Substitutions in a minibinder against a Butyrivibrio TetR family regulator

The starting design was a 64-residue, three-helix minibinder modelled against a TetR family transcriptional regulator from Butyrivibrio.

Target: MPKIIDNLREQIQIEAMHQILNNGYAKTTIRSVANGCNIAVGTLYNYFKSKDELIVSFMLEDWEQCVSVITAIQDSDPEAFLRQAHSALDKFIRKYERLFSDEDAQRVFSDVISKRQVQFKARIAQLIARAVENSDYDDIEFLTLHIAESIIRWTMANIPFDKQYSIIKKLV

Starting design: MDYDLSNMTAEEFFDLLVDLAEQYPPKEFNKIMMELMRRYGEAHPDDDDGSSGLLVFLFFIFFS

This is the structural model for those sequences.
Amino acid sequence: MPKIIDNLREQIQIEAMHQILNNGYAKTTIRSVANGCNIAVGTLYNYFKSKDELIVSFMLEDWEQCVSVITAIQDSDPEAFLRQAHSALDKFIRKYERLFSDEDAQRVFSDVISKRQVQFKARIAQLIARAVENSDYDDIEFLTLHIAESIIRWTMANIPFDKQYSIIKKLV
Amino acid sequence: MDYDLSNMTAEEFFDLLVDLAEQYPPKEFNKIMMELMRRYGEAHPDDDDGSSGLLVFLFFIFFS
């Protein structure tokens, strides 16, 4: 099996990310990325077999880093914890903002988003549960999901943490 | 894992990934997903656009 050069793999990922951010998901293709890297399409196929594999590969790396940052937070104060978690989520969301707001992507996504948003909220809820666990509300599980949803929604809308927390603090 | 990916529609492939995500811890699922996405791409070559690509992308975001 031929040895894959990591520097070229990373170059392909960077070029694809730049094209997605500048031109959108639909206009970014294996051929346009290979052309941007000045390599043959066949050479790109040694690293990635599809546009989706390519995109997911670098988004997964970024998401795993986001999760790692949140799980490493040592602050026990709910506000300090949530501010740091929000900062990590915001960094990820801002990096991929063009993709999340892409109208072509949204037309394809509507079914998937509605079917799977519960799982996404549940994952975020797991990450922030520590900030909610001492609340006086009877249904902590639902409250945690509610806070996770509000953070996701308002961070995507670029609403500052302090404005979000002005409400969250009344619930934790 | 032996799946007949060449005869699988994008929707069937997505459903397979959903089922696997429920069976495996996140880090293990991510490895399986990337391997299956690679194999699905090989089995469904296209000029520049995979028909399932955006669906798999969103699925990944929600489960990792």

Binder helix 1 rested on target Val112 and Arg116. Helix 2 lay along target Val56 and Leu60, with polar contacts to Lys49, Glu53 and Glu64. Helix 3 met a largely hydrophobic surface including target Phe92, Phe109 and Phe120.

All structures and reported effects on binding came from computation, not from experiment. Each variant was made from, and compared with, the best design so far (the template), and replaced it only after a predicted gain.

1. Y40Q left predicted binding essentially unchanged. Neither tyrosine nor glutamine at this helix 2 position kept a steady hold on the target, which probably explained the tolerance.

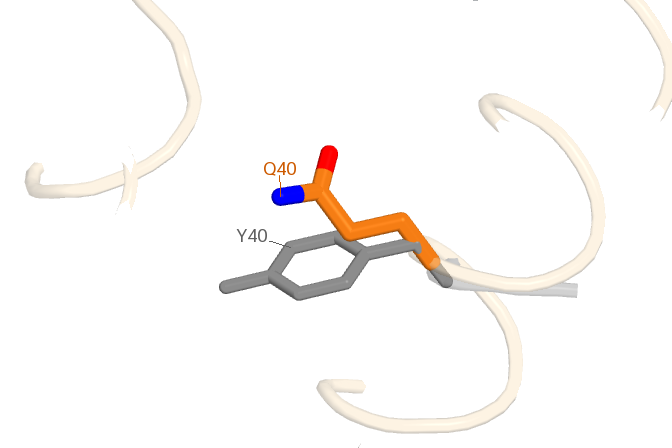
Y40Q, with no target residue near enough to draw; close-ups show old side chains in gray, new ones in orange and target residues in blue. Here and below, any dashes link polar atoms that lie close in one sampled model; some don't hold up in repeat predictions, and the text doesn't count them.

2. F63W gave a predicted loss. Binder Phe63, in helix 3, had no consistent target partner, and the tryptophan variant could not be placed reliably. The contacts offered no explanation.

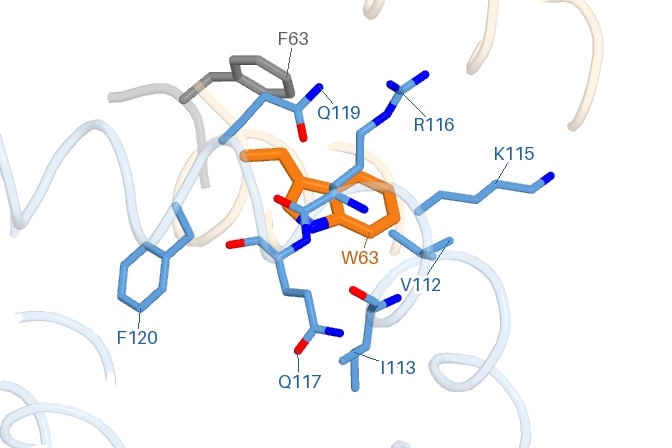
F63W, laid onto the template's pose, near target Val112, Arg116 and Phe120.

3. D48G with F60Y produced a predicted loss. Binder Asp48, in a loop, had only grazed target Lys51, and Phe60 in helix 3 had no steady contact. The variant's position was uncertain, and neither substitution could be singled out.

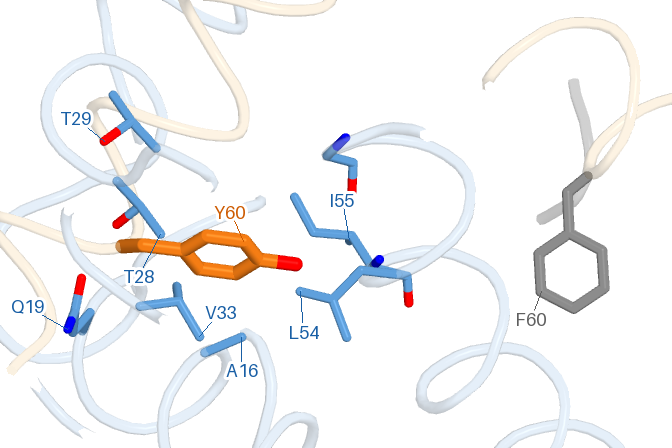
F60Y, laid onto the template's pose, near target Thr29, Lys51 and Ile55.

4. L58M was about neutral for predicted binding. In helix 3, leucine had packed against target Phe109, whereas methionine met Met59 and Leu99 as the binder shifted. One hydrophobic contact patch appeared to stand in for another, and the template was retained.

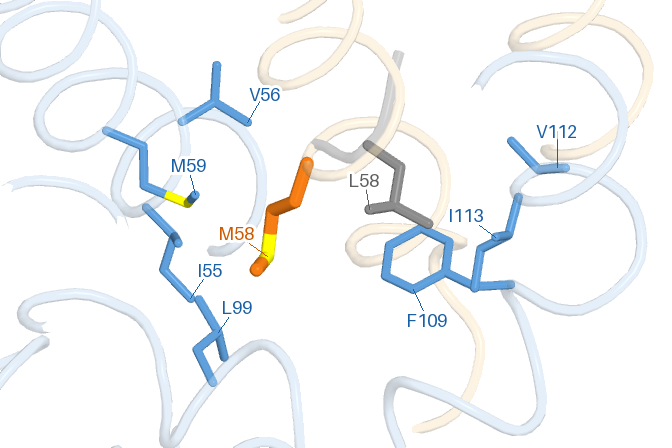
L58M with target Met59, Leu99 and Phe109.

5. E42H brought a predicted loss. Binder Glu42, in helix 2, had packed against target Lys49 and formed a salt bridge with it. Histidine lacks that negative charge, which may explain why the variant found no dependable pose.

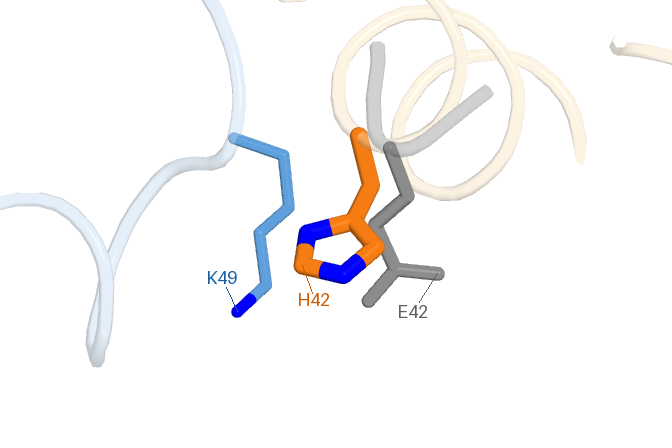
E42H, laid onto the template's pose, beside target Lys49.

6. Combining M34E and R38P in helix 2 led to a predicted loss. Binder Met34 had covered target Val56, Ser57 and Leu60. Arg38 had formed a salt bridge with target Glu53 and a hydrogen bond to the Tyr47 backbone. The variant's placement was unresolved; a charge on a nonpolar patch and a helix-disrupting proline were both plausible causes.

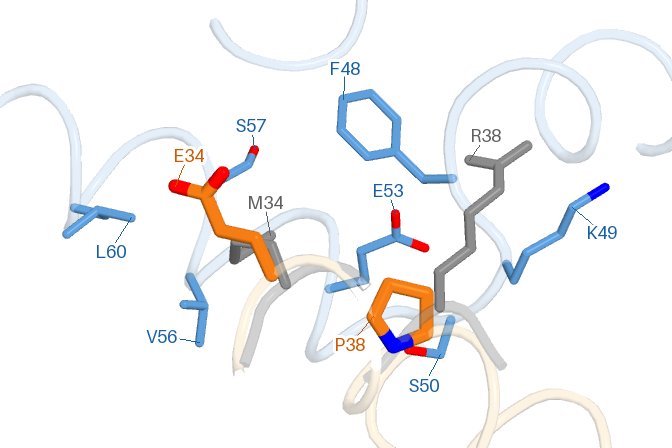
M34E and R38P, laid onto the template's pose, near target Glu53, Val56 and Leu60.

7. R38Y with D48Y also registered a predicted loss, with no well-defined complex. Tyrosine could not reproduce the salt bridge from binder Arg38 to target Glu53, although added bulk at loop position 48 might also have contributed.

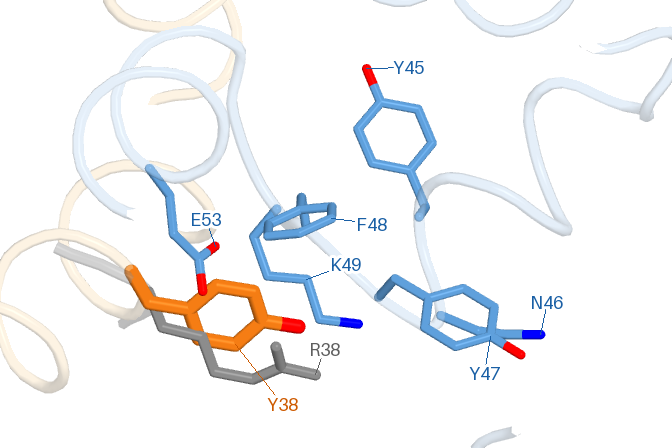
R38Y, laid onto the template's pose, near target Tyr47, Lys49 and Glu53.

8. The pair E42K and I61M gave a predicted loss and an uncertain pose. The first put a positive charge where the binder had paired with target Lys49; the second altered the helix 3 side chain resting on target Phe92. Repulsion was plausible, but the two effects were not separated.

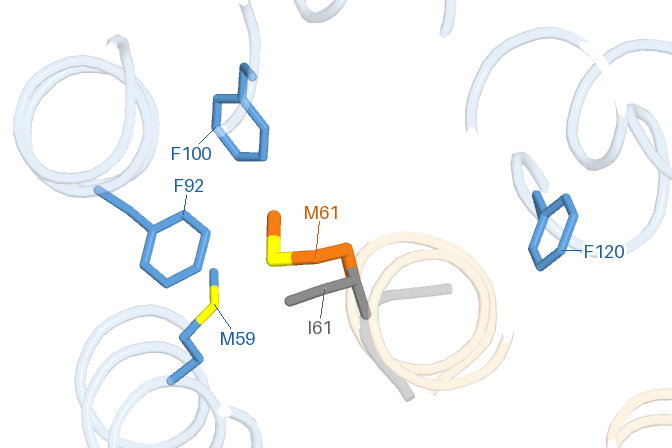
I61M with target Met59, Phe92 and Phe120.

9. L55E with F63L resulted in a predicted loss. In helix 3, binder Leu55 had lain against target Val108 and Val112, while Phe63 had no regular partner. The variant could not be positioned with confidence, possibly because a carboxylate suited that nonpolar surface poorly, though F63L could not be excluded.

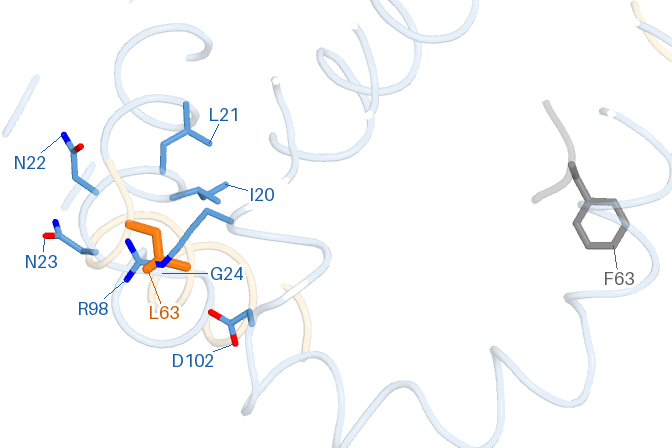
F63L, laid onto the template's pose, near target Leu21, Arg98 and Asp102.

10. M34K and L54D together caused a predicted loss. Both put charges in place of nonpolar binder residues: Met34 over target Val56 and Leu60, and Leu54 of helix 3 against target Tyr25 and Ala105. Either could have accounted for the lack of a settled pose.

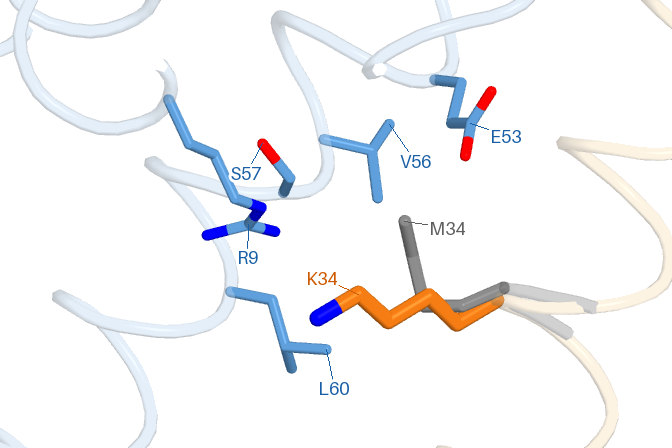
M34K, laid onto the template's pose, near target Glu53, Val56 and Leu60.

11. F60E yielded a predicted loss, with no reliable placement. Binder Phe60 had shown no steady target contact, so the cause was unclear; a charge may have disturbed the strongly hydrophobic helix 3.

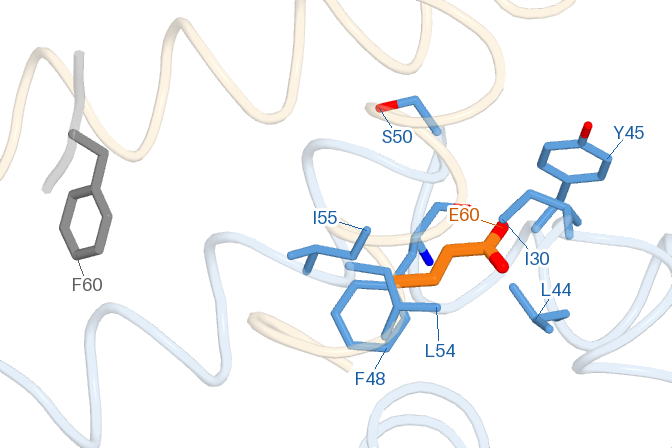
F60E, laid onto the template's pose, near target Ile30, Tyr45 and Phe48.

12. R38K gave a predicted loss and left the pose undetermined. Since lysine kept the positive charge, charge alone seemed insufficient. Arginine's longer reach and branched guanidinium group probably let it engage target Glu53 and the Tyr47 backbone together.

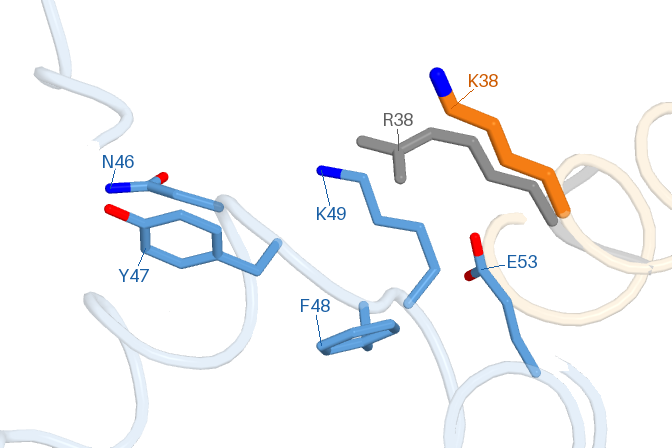
R38K with target Tyr47, Lys49 and Glu53.

13. M33L produced a predicted gain and became the template. In helix 2, methionine had only brushed target Val56 and Leu60, whereas leucine packed against Val56. The branched, less flexible side chain apparently fitted this nonpolar patch better.

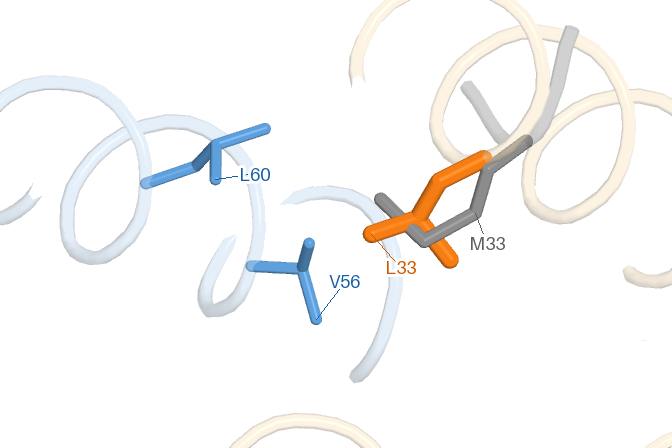
M33L with target Val56 and Leu60.

14. L54F with F57N led to a large predicted loss and no trustworthy pose. In the current template, binder Leu54 merely skimmed target Asp52 and Phe57 had no steady partner, suggesting that helix 3 had moved since the start. These sparse contacts did not explain the size of the loss.

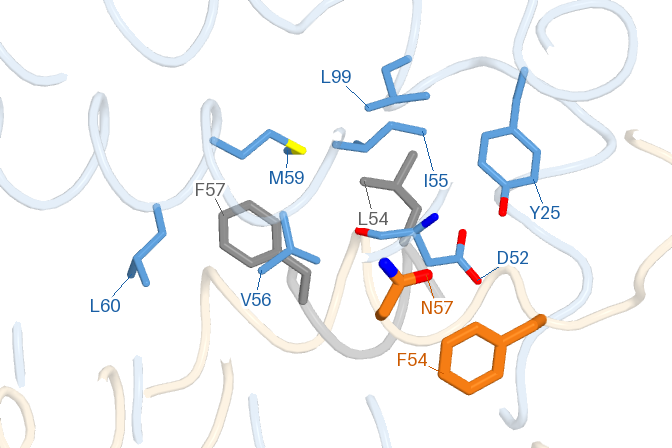
L54F and F57N with target Tyr25, Asp52, Val56 and Leu99.

15. S64L brought a predicted gain and was carried forward. The binder's C-terminal serine had scarcely reached target Arg123, while leucine packed against Phe120. A nonpolar side chain on that aromatic ring probably helped anchor the chain end.

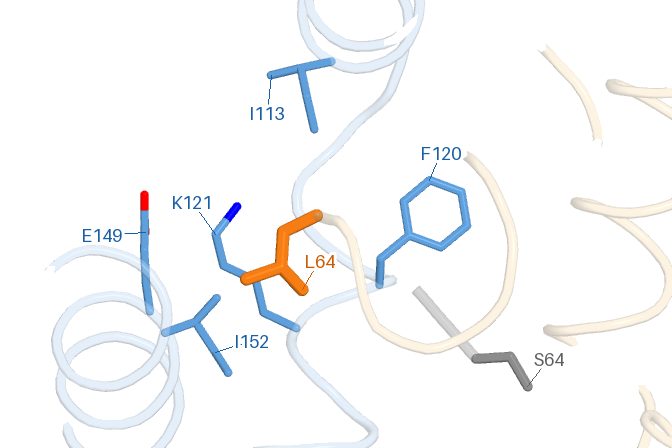
S64L, with the old binder laid onto the new pose, near target Phe120, Lys121 and Ile152.

16. D48A with V56L gave a predicted gain, and both entered the template. Neither original residue had a steady contact. Binder Ala48 now formed a backbone-to-backbone hydrogen bond with target Lys51, and Leu56 in helix 3 reached target Leu99. Neighbouring binder Asp49 gained packing against target Thr29 and hydrogen bonds with Lys51 and the Ile30 backbone. A better-seated loop, a longer nonpolar side chain or both could have been responsible.

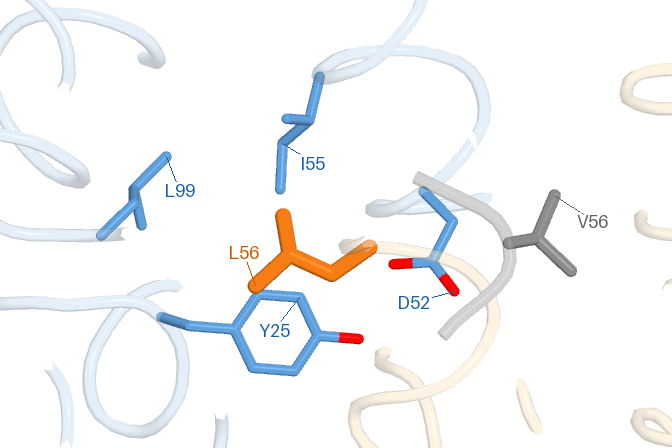
V56L, with the old binder laid onto the new pose, near target Tyr25, Ile55 and Leu99.

17. P26E and L55F together achieved a predicted gain and were adopted. In helix 2, binder Pro26 had simply packed against target Arg123; glutamate kept that contact, adding a salt bridge to it and a hydrogen bond to target Trp63. Binder Leu55 had lain against target Asp52, whereas phenylalanine found more suitable nonpolar partners in Tyr25, Ile55 and Leu99. The backbones of binder Ala21 and Tyr24 also bonded to target Arg123, and binder Phe59 met target Tyr96, though binder Phe57 left target Phe109. The gain could not be assigned to either substitution alone.

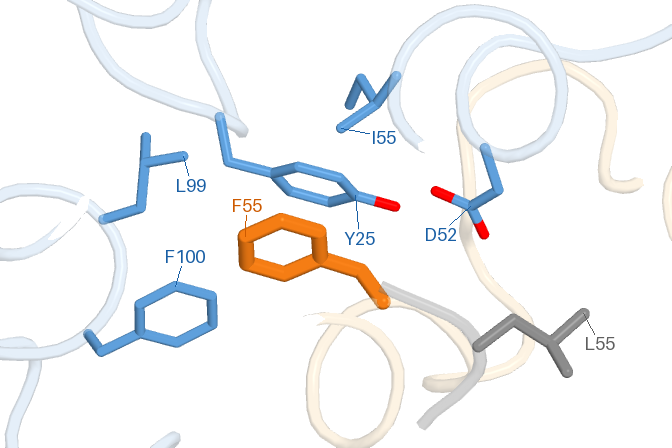
L55F with target Tyr25, Asp52, Ile55 and Leu99.

18. A10Q with G50S gave a predicted loss. Binder position 10, in helix 1, had no steady contact before or after. Loop residue Gly50 had lightly touched target Tyr25 and Asp52, and serine formed a hydrogen bond to Tyr25 through its backbone. However, the binder shifted: its Asp49 lost the bond to target Lys51, and its Phe57 and Leu58 left target Val108 and Val56, respectively. The loop may have needed glycine's flexibility, but G50S was not tested alone.

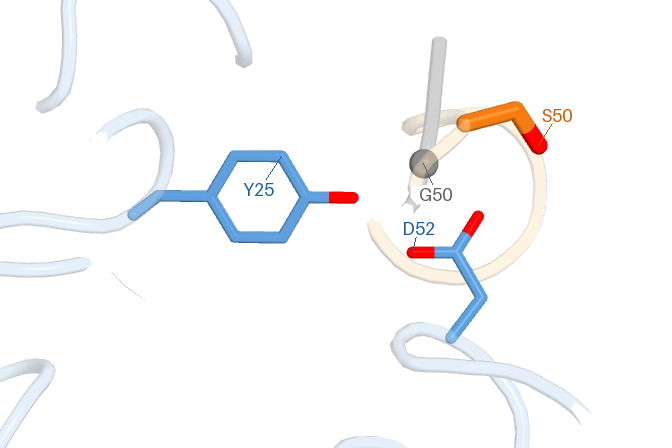
G50S with target Tyr25 and Asp52.

19. V18E resulted in a predicted loss. In helix 1, valine had packed against target Arg116; glutamate formed a salt bridge with it, and binder Phe57 also reached it. Meanwhile, contacts from binder Tyr24 to target Arg123, Leu33 to Val56 and Phe57 to Val108 disappeared. Binder Asp15 already paired with Arg116 in the template, so another acid probably added too little to compensate.

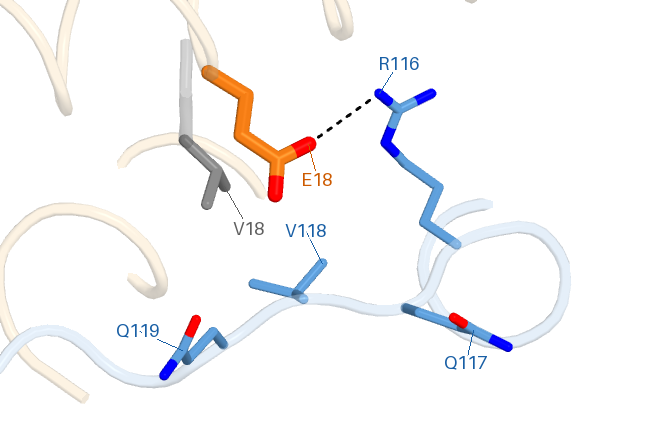
V18E with target Arg116, Gln117 and Gln119.

Variant 17 was the best design overall. It carried P26E, M33L, D48A, L55F, V56L and S64L, and showed a large predicted gain over the start, with a confidently modelled interface.

Final design: MDYDLSNMTAEEFFDLLVDLAEQYPEKEFNKILMELMRRYGEAHPDDADGSSGLFLFLFFIFFL

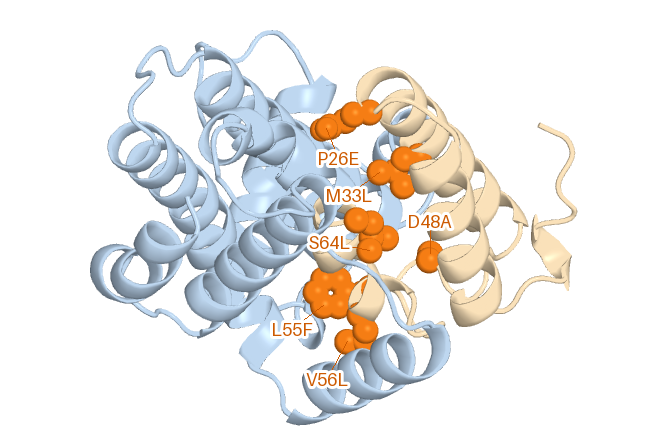
The final complex, with the target in pale blue, the binder in pale orange and side chains differing from the start as orange spheres.

Overall, the predictions favored a hydrophobic binder helix 3 and C-terminus. Phe55 lay against target Tyr25, Ile55 and Leu99, Leu56 finished against Ala105 and Val108, and Leu64 met Phe120. Binder Phe59, Phe60, Phe62 and Phe63 covered a surface including target Trp63, Phe92, Phe100 and Met156, even though Phe60 and Phe63 had initially lacked steady partners. In helix 2, nonpolar Leu33 and Met34 suited the patch around target Val56.

Around this core, the predictions favored arginine at binder position 38 for target Glu53 and Tyr47, and glutamate at 42 near target Lys49. The preferred design also had glutamate at 26 for target Arg123, valine at 18 against Arg116, and an Ala48–Asp49–Gly50 loop by target Lys51. The predictions disfavored replacing Arg38, even with lysine, and variants that put charges at nonpolar positions 18, 34, 54, 55 or 60, although only 18 and 60 were tested that way singly. A new salt bridge or hydrogen bond was not enough when established contacts were lost with it.